Scientist: Which surface does this 92-residue minibinder cover on its target, trans-aconitate 2-methyltransferase from Nocardiaceae?

Target sequence: MADHTPAHTHPADPTHPEPDFENGAFDESFWDNLYNQRTAIWSGNPNAVLVQEASALAPGRALDIGCGEGADTLWLAGEGWNVTGVDISDVALGRARAAQQALASQTLAVDWRQEDVLDWTPPAAAFDLVSVHFLQVPPDELELTTRRFAAAVAPRGRLLIVGHSPSDSHASQHPAKHRLFAPEPVVAAAGDGFEVIHAEHRTRTTPDGDERIDTVVVLQRR

Starting binder: SSARAARDAEEAFRRLVEYAREIRRVGEAARSGSLSEEEAEAELERIHRAAYGTLMELPPEGKEFLMALLKRHGKRSPQLGSIYRFIKFERD

Colleague: It covers an aromatic stretch including target F26, W31 and W42, a histidine-rich region around H164 and H174, and charged residues such as E69, R95 and D208. All structures and binding outcomes here are computed predictions rather than measurements.

Scientist: The start is our working design. In binder helix 4, K88 forms salt bridges with target D208 and D210. Where does K88Q belong: stronger binder, weaker binder or no change?

Colleague: Weaker, in the prediction, with no reliable pose. Neutral glutamine probably cannot replace a positive charge beside those aspartates.

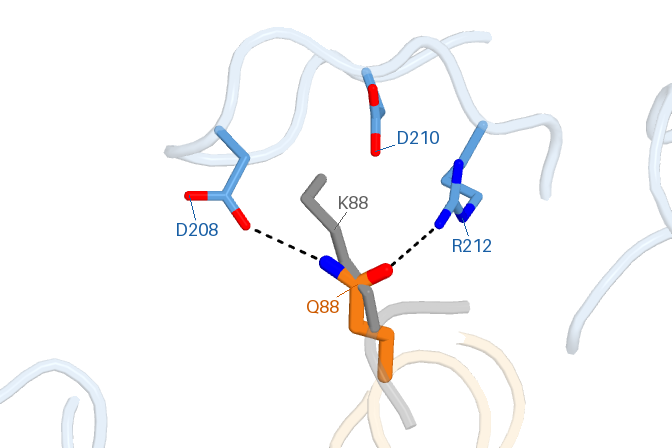
K88Q near target D208, D210 and R212, with the old side chain gray, the new one orange and target residues blue. Each close-up shows one of several predicted models, with close polar atoms joined by dashes; the discussion ignores those that don't recur across predictions.

Scientist: The binder's terminal D92 hydrogen-bonds through backbone to target R204 and touches T206 and R212, close to the like charges of D208 and D210. Does D92N strengthen or weaken binding?

Colleague: It is predicted to weaken it, and the pose is uncertain. Any relief from repulsion may be outweighed by lost attraction to the target's arginines.

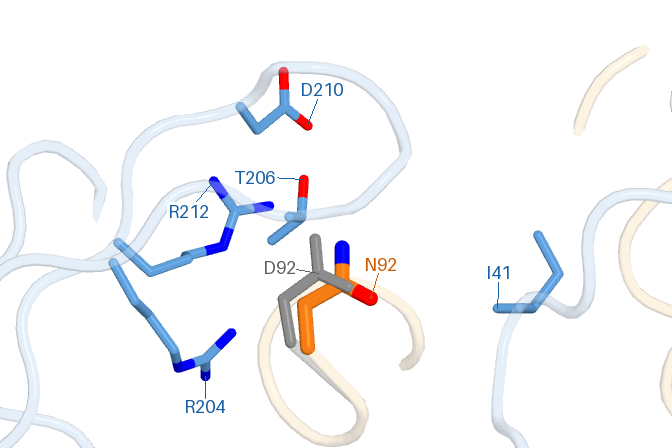
D92N near target R204, T206, D210 and R212.

Scientist: Take A3L, E28Y, L55I and F89K together. A3 grazes target Y35, E28 has no steady contact, L55 touches target W42, and F89 nestles among target H164, H170, H174 and L180. Would you agree that this variant binds better?

Colleague: I disagree; it is predicted to bind worse, without a dependable pose. Lysine in the phenylalanine's pocket could be costly, but this step isolates no mutation.

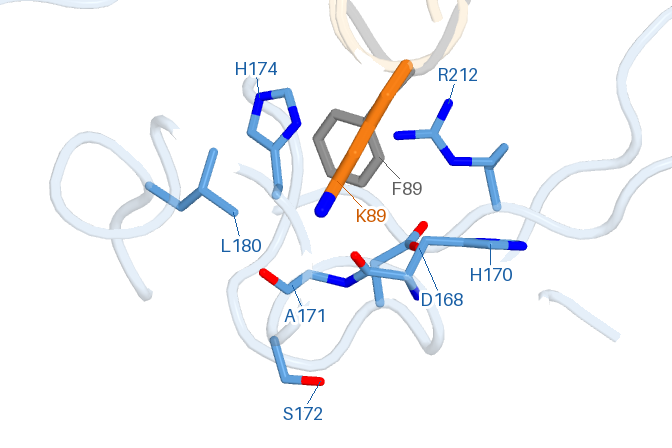
F89K laid onto the earlier pose, near target H170, H174 and L180.

Scientist: What's the likely effect of P59D, K63R, F65R and F89A? Besides F89's pocket, this involves P59 against target R95, K63 against target W42 and E69, and F65 against target W31, L34, Y35 and R38.

Colleague: Likely a loss in predicted binding, so the start remains our working design. The new contacts are uncertain. Alanine may leave the pocket empty, though any of the four could contribute.

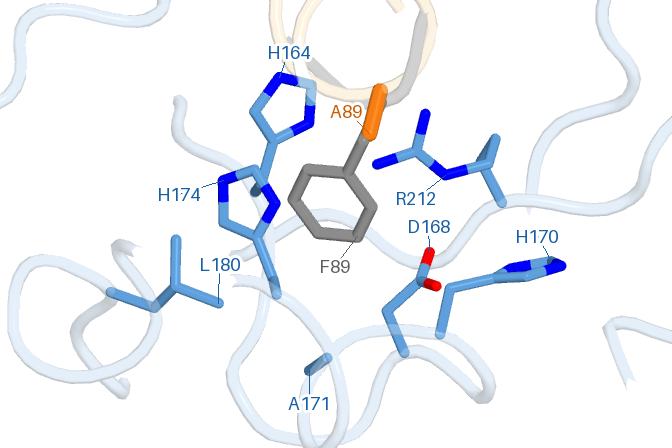
F89A laid onto the earlier pose, near target H164, H174 and L180.

Scientist: R91 in helix 4 rests against target I41 and W42. Does R91V make the binder stickier?

Colleague: Yes, far stickier in the prediction, and it becomes the working design. Valine keeps both contacts and binder M67 now reaches target W42, although K88 loses its bridge to target D210. A compact, uncharged side chain probably suits this hydrophobic patch better.

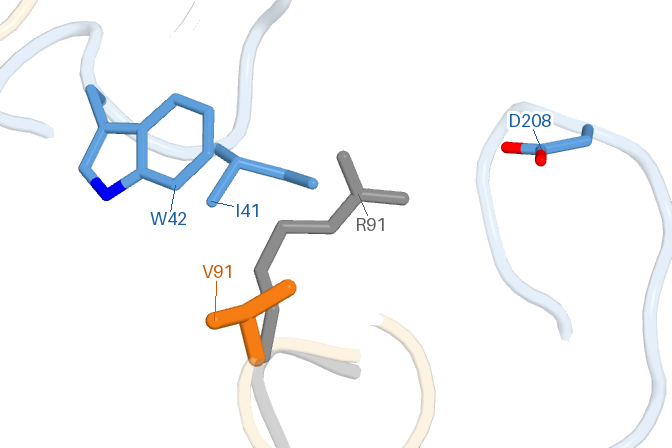
R91V near target I41, W42 and D208.

Scientist: R24 in helix 1 forms a salt bridge with target E18. What's your verdict on R24N?

Colleague: Neutral; computed binding is flat, so R24 stays. Asparagine only brushes target D13, P14 and H16, suggesting that the bridge adds little.

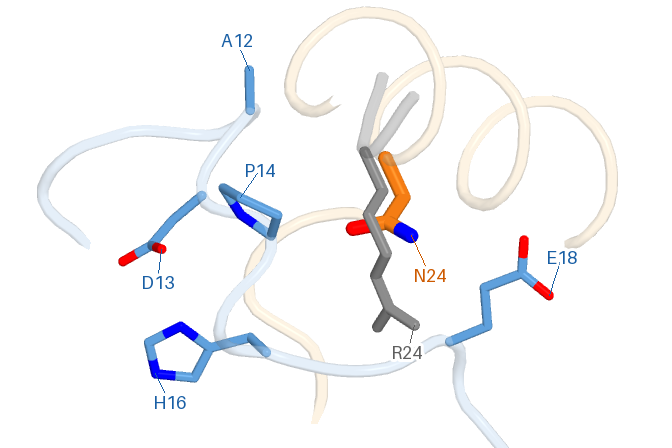
R24N near target D13, P14, H16 and E18.

Scientist: F65 in helix 3 now lies against target W31, L34 and Y35. Is F65R alone stronger, weaker or unchanged?

Colleague: Unchanged in the prediction, and it isn't kept. Arginine just grazes W31. Elsewhere, binder M56 gains a backbone hydrogen bond to target R95, while binder S2, P59 and M67 lose contacts. The contacts don't readily explain this tolerance.

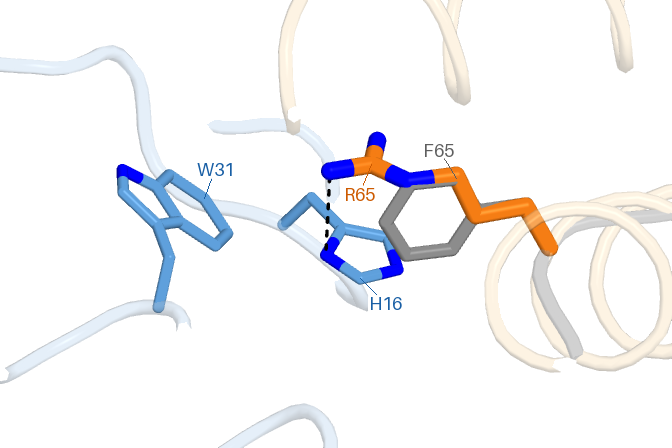
F65R near target H16 and W31, with the old binder laid onto the new pose.

Scientist: Do R14S, P60I, F65V and F86I together strengthen or weaken binding? R14 skims target F21 and F26, P60 touches target W42, F65 sits as before, and F86 covers target H174, P175 and A176.

Colleague: They are predicted to weaken it. S14 has no steady partner, I60 keeps W42, V65 moves to target F30, and I86 loses A176. Binder R49 also loses its hydrogen bond to target Q136. Reduced packing may matter, but the blame can't be assigned.

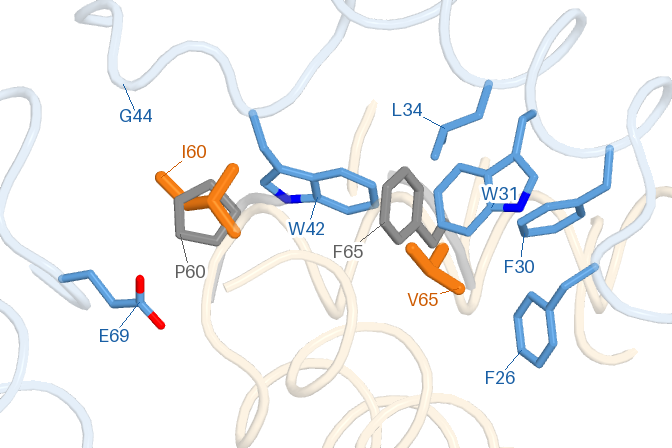
F65V and P60I near target F30, W31, L34 and W42.

Scientist: E90 in helix 4 hydrogen-bonds to target Q136 and H174, and through backbone to H164. Suppose I claim E90S beats the working design.

Colleague: I'd disagree; modelled binding is far worse, with no trustworthy pose. Serine is probably too short to make glutamate's side-chain bonds.

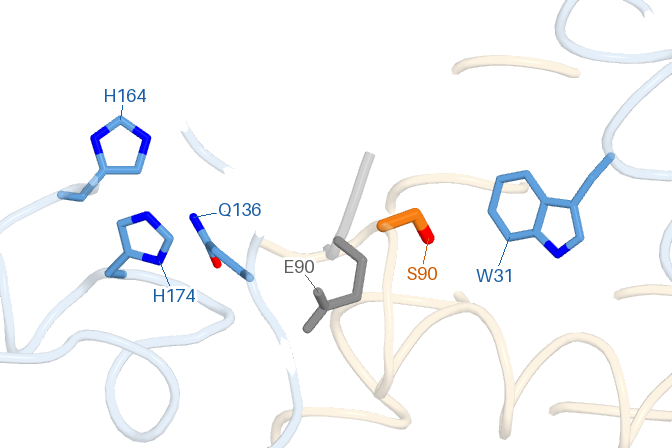
E90S near target Q136, H164 and H174.

Scientist: E64 in helix 3 currently touches target T39 and W42. What should we expect from E64Y?

Colleague: No real change in predicted binding, so E64 stays. Tyrosine lies against target L34, R38 and I41 instead, perhaps an even trade.

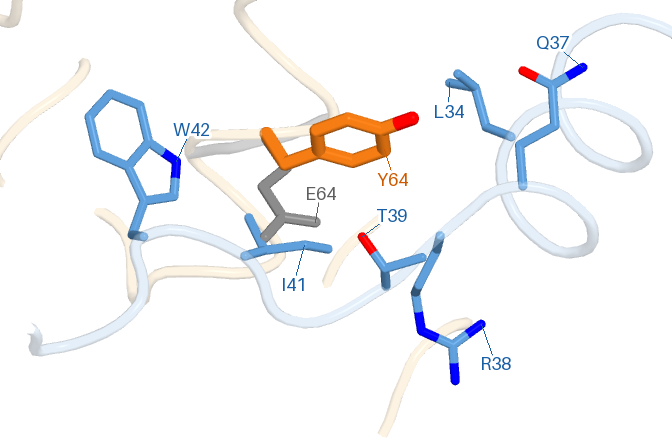
E64Y near target L34, R38, T39, I41 and W42.

Scientist: A3 in helix 1 hardly reaches target Y35. Is A3S stickier?

Colleague: No, it is modelled as about equally sticky and isn't adopted. Serine makes no lasting contact, as seems reasonable for a peripheral position.

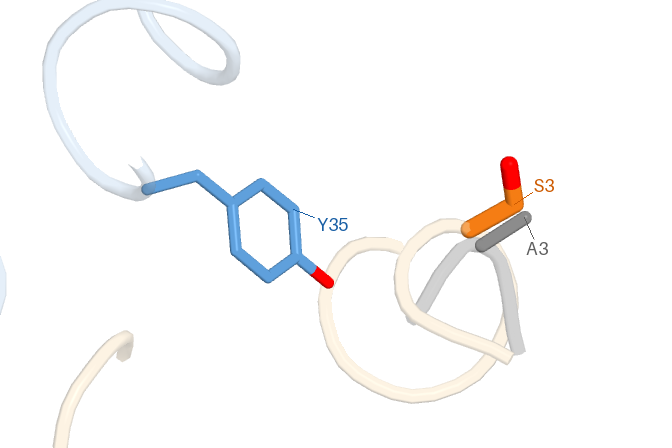
A3S near target Y35.

Scientist: P59, in the loop before helix 3, leans on target R95. How do you judge P59E?

Colleague: Unfavourable; predicted binding goes down. Glutamate keeps that contact and adds a salt bridge to R95, but binder F13, L69 and H73 lose contacts with target F26, W31 and A25, respectively. Proline's rigidity may help position the helices.

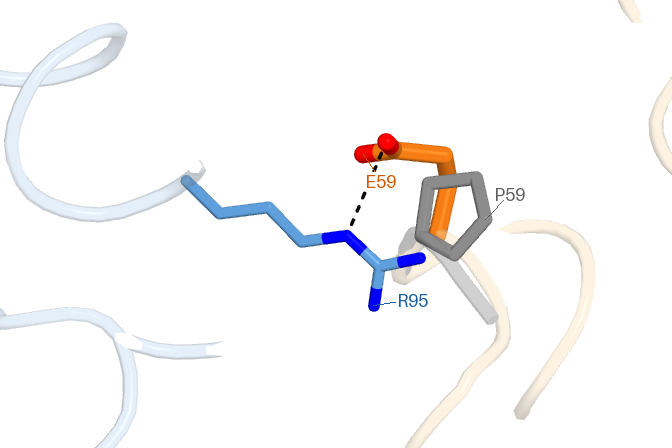
P59E near target R95.

Scientist: Return to E90, with its bonds to target Q136, H174 and H164. Would you file E90F under stronger, weaker or no change?

Colleague: Far weaker, by prediction, and no pose is convincing. Since both serine and phenylalanine fare badly, the site probably needs glutamate's charge and hydrogen bonding, which bulk cannot replace.

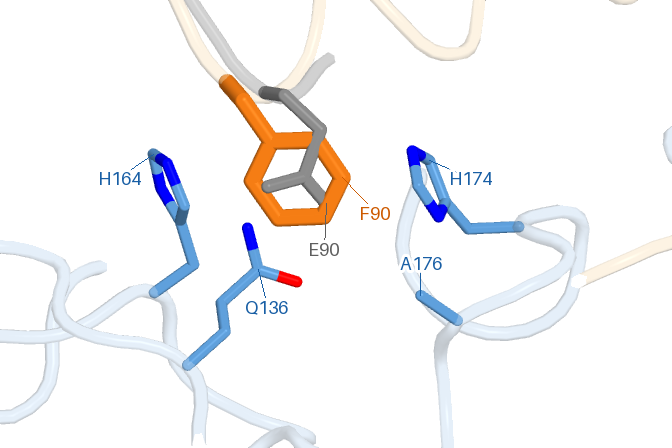
E90F near target Q136, H164, H174 and A176.

Scientist: K63 in helix 3 touches target W42 and forms a salt bridge with E69, near the target's positive R95. Does K63R alone strengthen or weaken binding?

Colleague: It is predicted to strengthen it, and joins the working design. Arginine keeps the same partners. Binder M56 gains a backbone bond to R95, but that also appears in variants that don't improve, and some packing is lost elsewhere. Perhaps arginine's flat, charged end fits W42 and E69 better.

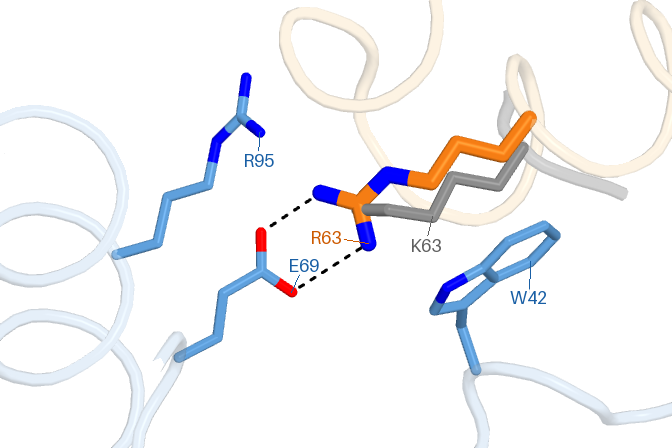
K63R near target W42, E69 and R95.

Scientist: F89 in helix 4 fills its histidine-lined pocket and has backbone hydrogen bonds to target H164 and R212. Agree or disagree: F89I binds better?

Colleague: Disagree; it is predicted to bind far worse and can't be placed reliably. Isoleucine is hydrophobic too, so the pocket seems to need the ring's size and flat shape.

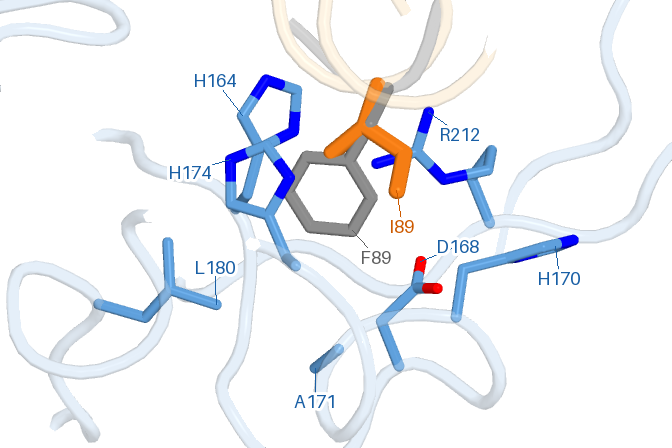
F89I laid onto the earlier pose, near target H164, H170, H174 and R212.

Scientist: What's the likely result of F13L, R14E, E37R and R49W? In helix 1, F13 and R14 touch target F21. In helix 2, E37 has no steady partner, while R49 hydrogen-bonds to target Q136 and lies against the target's like-charged R179.

Colleague: Likely a gain in predicted binding, and all four enter the working design. The pose shifts, W49 settles against target Q136 and A176, and the other three make no steady contact. Replacing repulsion with packing is a plausible reason, but no mutation earns the credit alone.

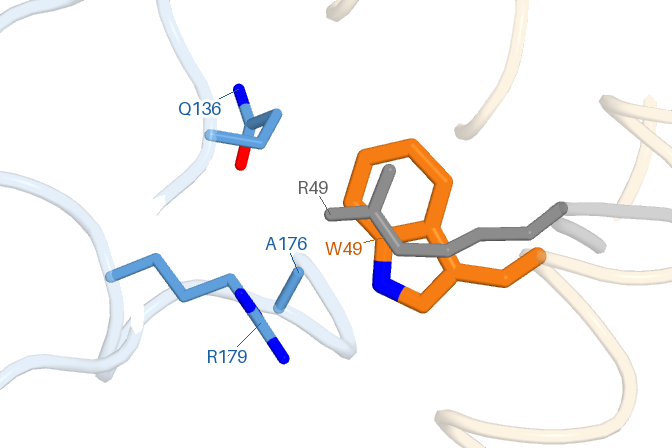
R49W near target Q136, A176 and R179.

Scientist: L55 in helix 2 rests on target W42. Does L55F make the binder stickier?

Colleague: No, about equally sticky in the prediction, so L55 stays. The pose shifts, phenylalanine finds no steady partner, and binder V91 loses target I41. Contact from position 55 may be dispensable.

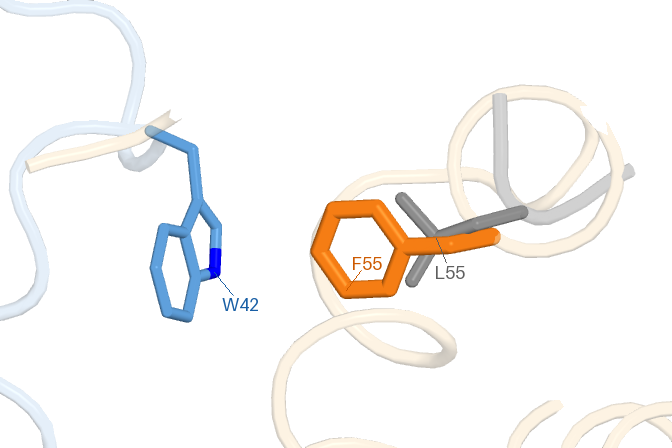
L55F near target W42.

Scientist: Which design comes out best overall?

Colleague: The one carrying F13L, R14E, E37R, R49W, K63R and R91V. It is predicted to bind far better than the start, with a confidently modelled interface.

Final binder: SSARAARDAEEALERLVEYAREIRRVGEAARSGSLSREEAEAELERIHWAAYGTLMELPPEGREFLMALLKRHGKRSPQLGSIYRFIKFEVD

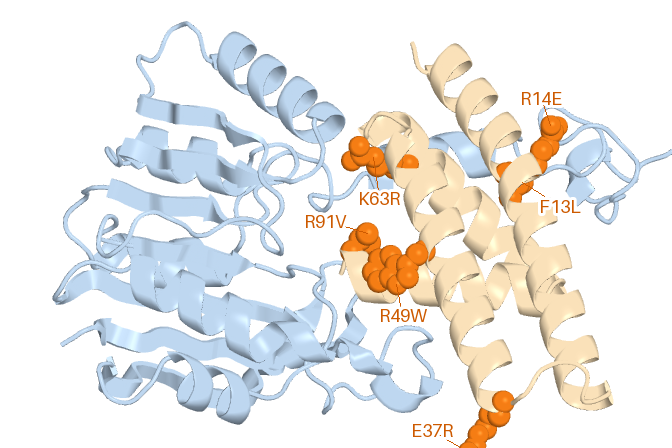
The final complex, with the target pale blue, the binder pale orange and side chains that differ from the start as orange spheres.

Scientist: So what does this target want from a binder?

Colleague: The predictions favour an interface anchored by the binder's C-terminal end. They prefer phenylalanine at 89 among target H164, H170, H174 and L180, glutamate at 90 for target Q136 and H174, and compact, hydrophobic valine at 91 against target I41 and W42. On either side, they favour a positive residue at 88 facing target D208 and a negative one at 92 near target R204 and R212.

Elsewhere in the binder, they favour arginine at 63 by target W42 and E69, and proline over glutamate at 59. Tryptophan at 49 has support only as part of a group, while positions 3, 24, 55, 64 and 65 tolerate the single mutations tried. The predictions discourage removing the ring at 89, replacing the glutamate at 90, neutralizing 88 or 92, and assuming that an extra salt bridge must help.